Minibinder designs against an Actinomycetes antibiotic biosynthesis monooxygenase

Target, antibiotic biosynthesis monooxygenase: MTTPTGPVGRLMKFTALPGRGADLAELLLRVAEALDGFPGCLLYTIGRDERRPDEVHVTEVWRSAADADAALASSAEATGTPSPSEVLALVAGPPERTELAVLGGVLPGTGAEG

Starting binder: GFSPEVRRLLRRFRQLAINYALWKIVAGEIPEKEDAKREQRRMFERRAQAYSPEVQRRALEGFDEMFEEGWREFERIRLAMMAQ

Predicted complex (target, then binder):
């Protein structure tokens, strides 16, 4: 299997322990803050469906899978917060990931400046 | 025995190995030991560059054992989380 040559998308679904969705979302927002400005991170947003408040969704777009790998490695070296243990303590089961080859679209701050 | 500098570097590396494997789980992946070891050696070599050549050499001698200790700790943490 070859690595996709274009941007990759990742749809993540985290199922929090009952009643812990807001806490999990707060931790994941801190993860997103650490990624601000990280090379190749094009989009990293945290969202919740109010009807399913314990399901937290992360929508990611990376310039390449390698950039995402580099960000993961950087997170492992970080001495700050959150730690991966803190995140996993709030989830009820394995996070779910859908890997996508990005075929195109519009991202905040892309190509629009004239 | 290792000097205090080498022990400190190896201890930090052990924690890095644990965090790396746990972040793989957060990312929705199944961490594979050989892949983790390869990436951890890369990170270790980068971090060790801040130290003298002697510290680098001595720490590399302890790398395999420290990685195995970190991997065992990661597995213990993973099993404990799944048992709750």

All structures and outcomes here come from computed predictions of the interface, not from measurements.

Design 1. G28→M/M81→F changes a loop glycine that grazes target M12, P95 and R97, and a helix 3 methionine resting on target L88. With these edits, binding would probably be severely compromised, so the starting binder remains the current lead. Both new side chains make broader contact, including target P94 and P95, but binder W23 loses its hydrogen bond to the target S75 backbone. The added bulk may shift helix 1.

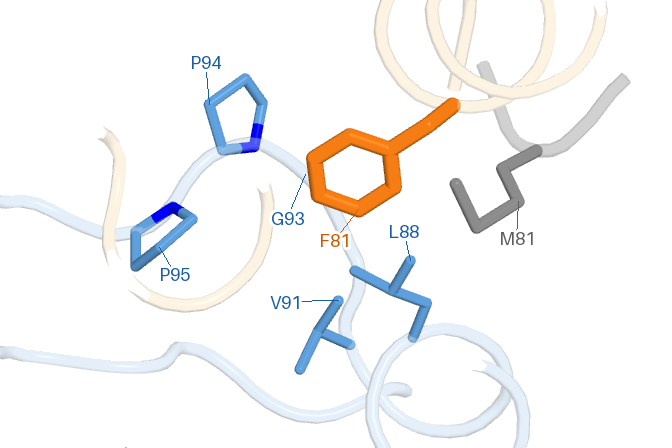
M81→F beside target L88, V91 and G93 to P95 (blue), with the old binder overlaid on the new pose, the old side chain gray and the new one orange. The close-ups each come from a single predicted structure, whose polar contacts are dashed; the text follows the consensus of the predictions, so the two can differ.

Design 2. Let's talk about N19→W/M81→Y. Binder N19, in helix 1, touches target A76 and P84, while M81 meets target L88. The pair badly hurts predicted binding. No reliable binding mode emerges, perhaps because one or both rings fit poorly.

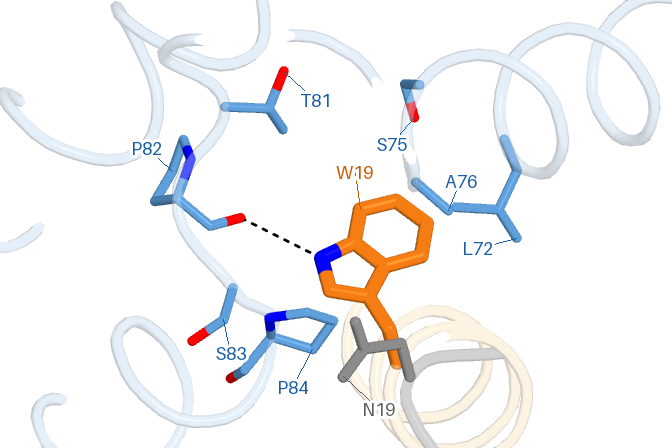
N19→W with target L72, S75, A76 and T81 to P84.

Design 3. L79→D/M81→F alters helix 3, where L79 has no lasting target contact and M81 touches target L88. Relative to the current lead, this is a better predicted binder, and both edits carry forward. D79 stays off the interface, while F81 spreads across target L88, V91, G93 and P94. Binder W23 also picks up target V87, and binder M82 target P94. The ring plausibly covers this nonpolar patch better, though neither edit is tested alone. That points to G28→M as the likelier problem in design 1.

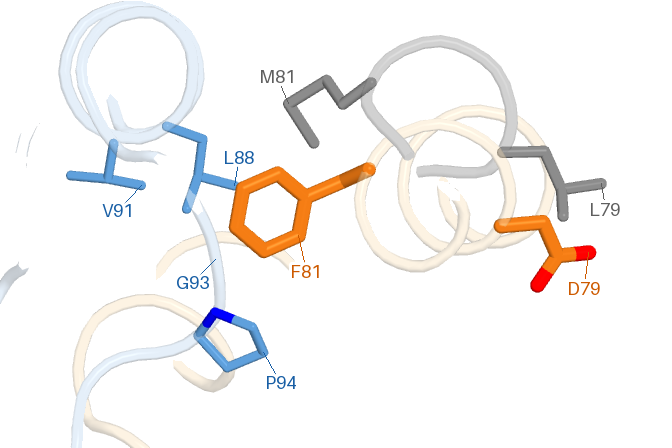
L79→D/M81→F with target L88, V91, G93 and P94.

Design 4. K24→Y replaces a helix 1 lysine lying against target L72. If it were adopted, binding would probably suffer. Tyrosine still touches that leucine, and binder A27 joins it, but binder Y20, L22 and W23 lose target L72, L88 and V87, respectively. The ring may unsettle its neighbours.

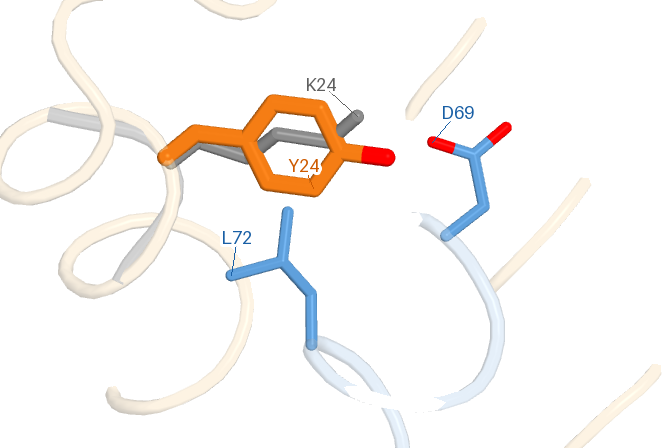
K24→Y with target D69 and L72.

Design 5. Consider R47→H, at a helix 2 arginine that forms a salt bridge with target E77. Predicted binding hardly changes, so the current lead stands. Histidine touches the glutamate without bridging, suggesting that this charge pair is dispensable.

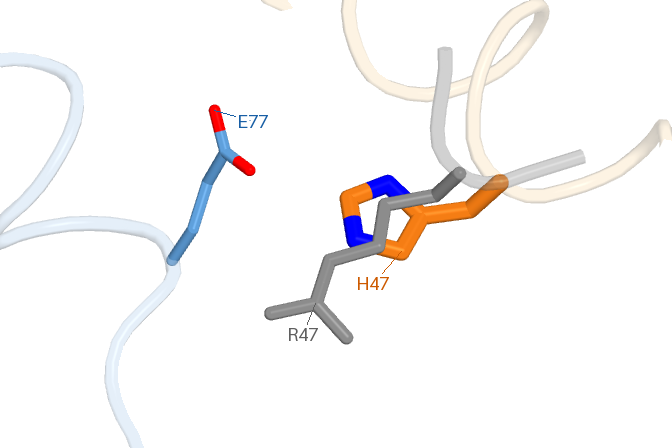
R47→H with target E77.

Design 6. M43→S/F81→W changes a helix 2 contact with target A73 and E77, plus the ring covering the patch around target L88. The result is predicted to bind about as well as the current lead and is not kept. S43 hydrogen-bonds to target E77, and W81 retains the patch while hydrogen-bonding to the backbone of target L88 and V91. These bonds may merely replace bonds to water, or the edits may offset each other.

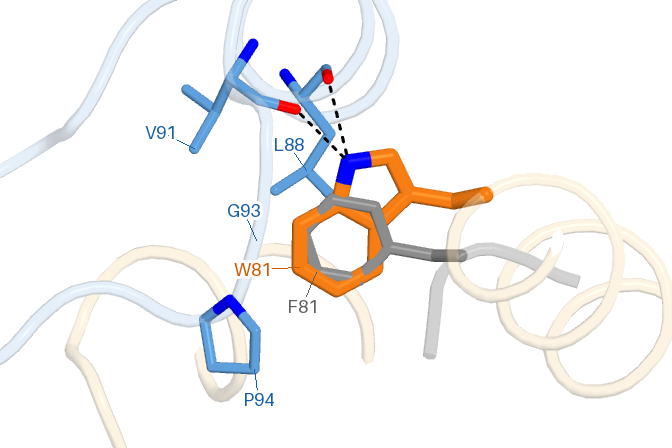
F81→W with target L88, V91, G93 and P94.

Design 7. L22→A/W23→F shrinks two helix 1 residues. L22 touches target P84 and L88, while W23 nestles among target V31, L72, A76, S83, P84 and V87 and hydrogen-bonds to the S75 backbone. With this pair, binding would probably be far weaker. A22 loses target L88, and F23 has less reach and no hydrogen-bond donor. Lost packing likely outweighs a new bond from binder R12 to the target E77 backbone.

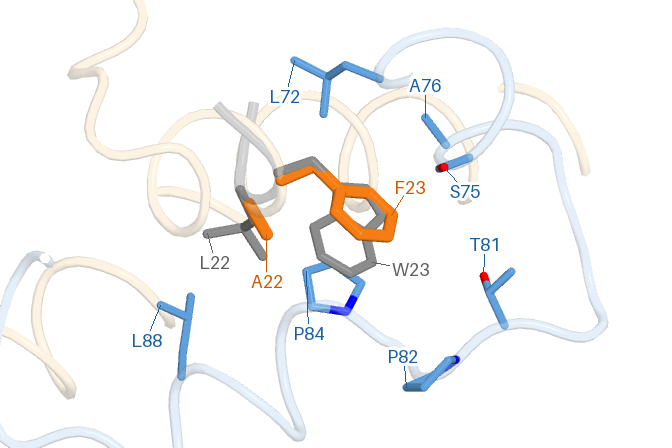
L22→A/W23→F with target residues including L72, S75, A76, P84 and L88.

Design 8. Take I25→W/V26→W, in helix 1. I25 leans on target L88, and V26 sits among target F14, P84, V87 and L88. Predicted binding drops sharply. The binder finds no convincing placement, possibly because the indoles overfill the space.

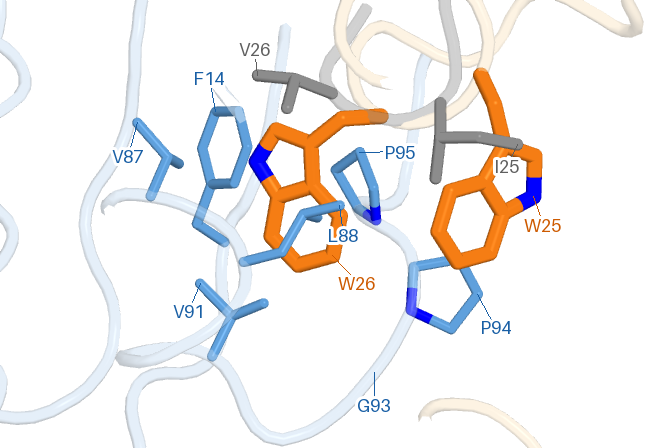
I25→W/V26→W overlaid on the earlier pose, with target residues including F14, V87 and L88.

Design 9. Y20→L/V26→D replaces the helix 1 tyrosine covering target L72, A73 and A76, along with that same valine. Compared with the current lead, this is a much poorer predicted binder. There is no dependable pose to inspect, but burying a charge among nonpolar residues is probably costly, and losing the ring may contribute.

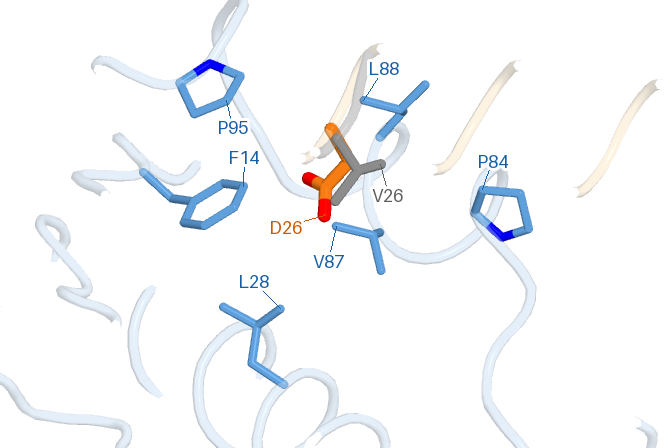
V26→D overlaid on the earlier pose, with target residues including F14, P84, V87 and L88.

Design 10. R47→A trims the arginine paired with target E77. If this edit were made, binding would probably be about the same, and the current lead stays. Alanine makes no persistent contact, which, like the histidine result, suggests the bridge adds little.

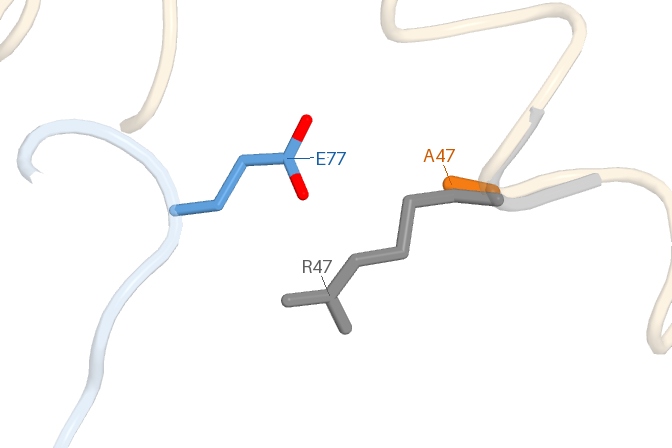
R47→A with target E77.

Design 11. Let's look at V26→W alone, in the pocket lined by target F14, P84, V87 and L88. It greatly harms predicted binding. No trustworthy pose results, so this edit could suffice to explain design 8. The pocket seems to need a small nonpolar side chain.

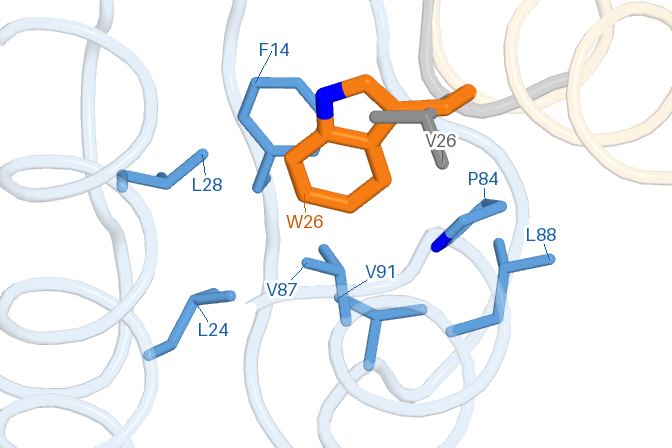
V26→W with target residues including F14, P84, V87 and L88.

Design 12. E29→D shortens a loop glutamate that pairs with target R10 and R97 and lies near the like-charged target D69. Against the current lead, it gives a roughly equivalent predicted binder and is set aside. Aspartate keeps only the target R97 bridge, which may be enough, particularly with less repulsion nearby.

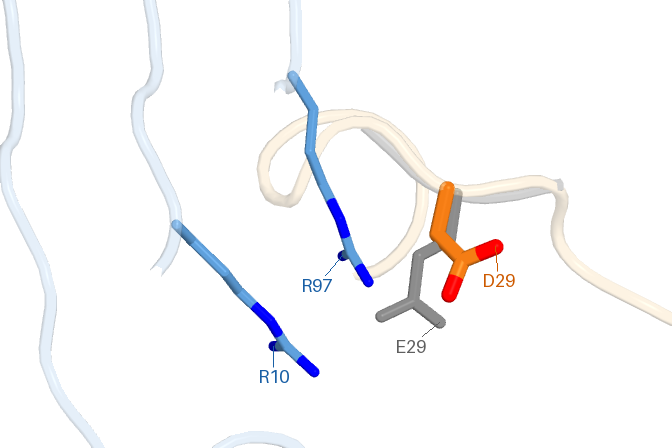
E29→D with target R10 and R97.

Design 13. L22→E/M43→E puts acids where L22 touches target P84 and L88 and M43 touches target A73 and E77. Binding would probably be much worse. E22 keeps its contacts and hydrogen-bonds to target S85, while E43 disengages. Charge against a nonpolar surface and repulsion from target E77 are both plausible causes.

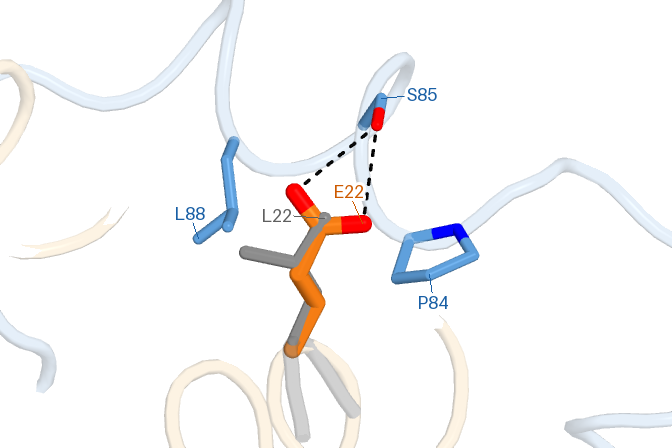
L22→E with target P84, S85 and L88.

Design 14. Consider E29→W/M82→T, replacing the loop's partner for target R10 and R97 and a helix 3 contact with target P94. It hurts predicted binding. W29 rests on target R97 without a salt bridge, and T82 loses contact. The backbone hydrogen bond to that arginine moves from binder A27 to G28, and helix 1 contacts shift. Lost charge pairing or lost packing could be responsible.

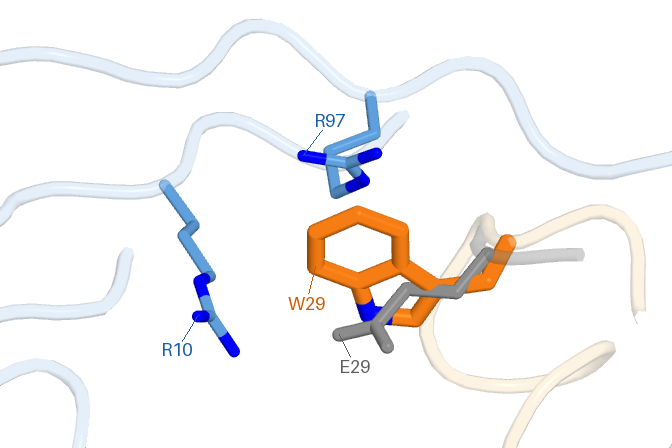
E29→W with target R10 and R97.

Design 15. L16→V/A27→I edits helix 1, where L16 touches target E77 and the A27 backbone hydrogen-bonds to target R97. Relative to the current lead, predicted binding is better, and both edits are kept. V16 adds target A76, and I27 retains the bond while reaching target L72. The new nonpolar packing may outweigh binder L22 losing target L88 and binder W23 losing its hydrogen bond, though neither edit can be credited alone.

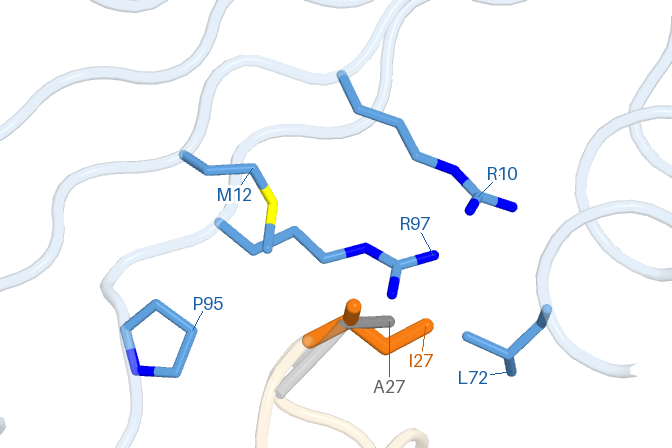
A27→I with target R10, M12, L72, P95 and R97.

Design 16. Q40→V changes a helix 2 residue with no sustained target contact. With this edit, binding would probably improve, making it the current lead. Valine also stays off the target, but binder F13 now touches target E77, binder R46 forms a salt bridge with it, and binder L22 regains target L88. The effect looks indirect, perhaps through how the helices settle.

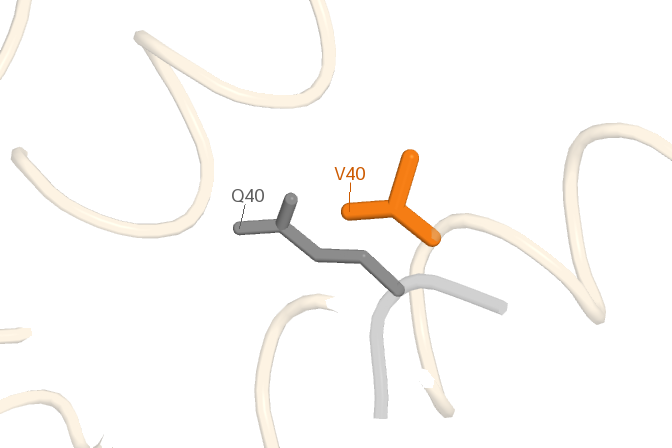
Q40→V, with no target residue near enough to draw.

Design 17. Let's talk about F13→W/N19→D, in helix 1. F13 touches target E77, and N19 touches target A76 and P84. Predicted binding is essentially unchanged, and neither edit is retained. Both replacements keep the same partners, suggesting some tolerance here.

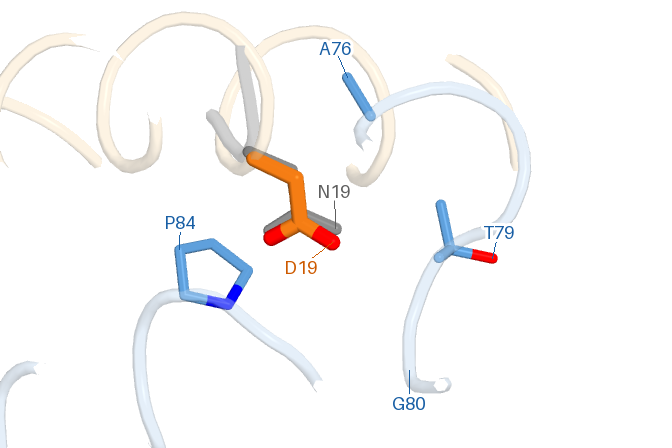
N19→D with target A76, T79, G80 and P84.

Design 18. F13→G removes the ring lying against target E77. The result is predicted to be on a par with the current lead, which stands. The contact disappears, so it probably contributes little.

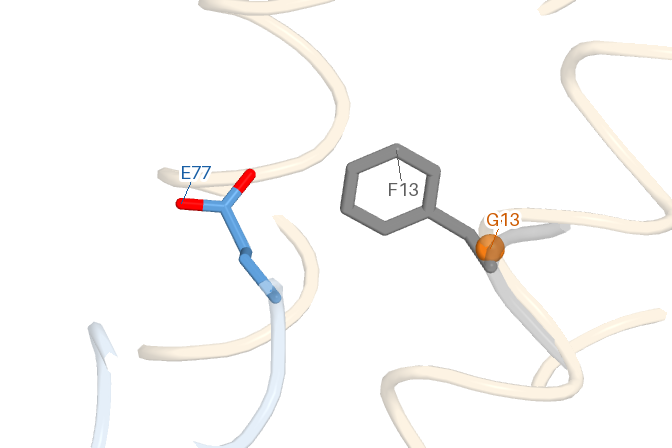
F13→G with target E77.

The best overall is design 16, carrying L16→V/A27→I/Q40→V/L79→D/M81→F, with a confidently modelled interface and far better predicted binding than the start.

Its sequence: GFSPEVRRLLRRFRQVAINYALWKIVIGEIPEKEDAKREVRRMFERRAQAYSPEVQRRALEGFDEMFEEGWREFERIRDAFMAQ

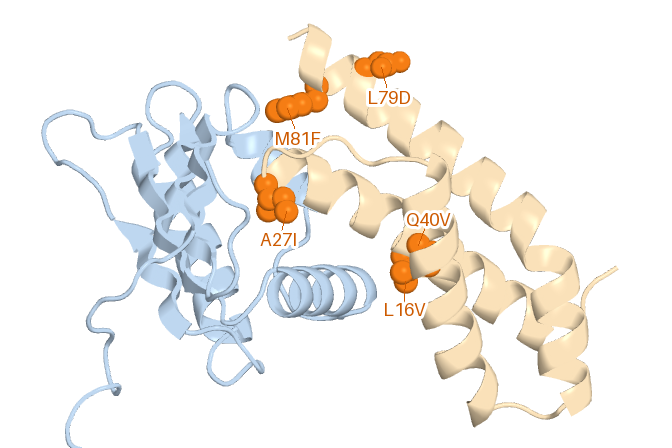
The final complex, with the target pale blue, the binder pale orange and side chains that differ from the start as orange spheres.

The predictions favor a mostly nonpolar helix 1 face against target L72, A76, P84, V87 and L88. On the binder, that means aromatic Y20 and W23, aliphatic L22, I25 and I27, and a compact V26. They also favor phenylalanine or tryptophan at binder position 81, covering target L88, V91, G93 and P94 with M82 alongside, and an acid at position 29 facing target R97. Valine at position 40 appears to help from outside the interface, while binder positions 13 and 47 are forgiving.

The clearest things to avoid in the binder are tryptophan at 26 and tyrosine at 24. Paired edits also argue, less directly, against acids at 22, 26 or 43, bulk at 19 or 28, and shrinking 22 and 23. Predicted binding here seems to depend more on a close nonpolar fit than on extra hydrogen bonds.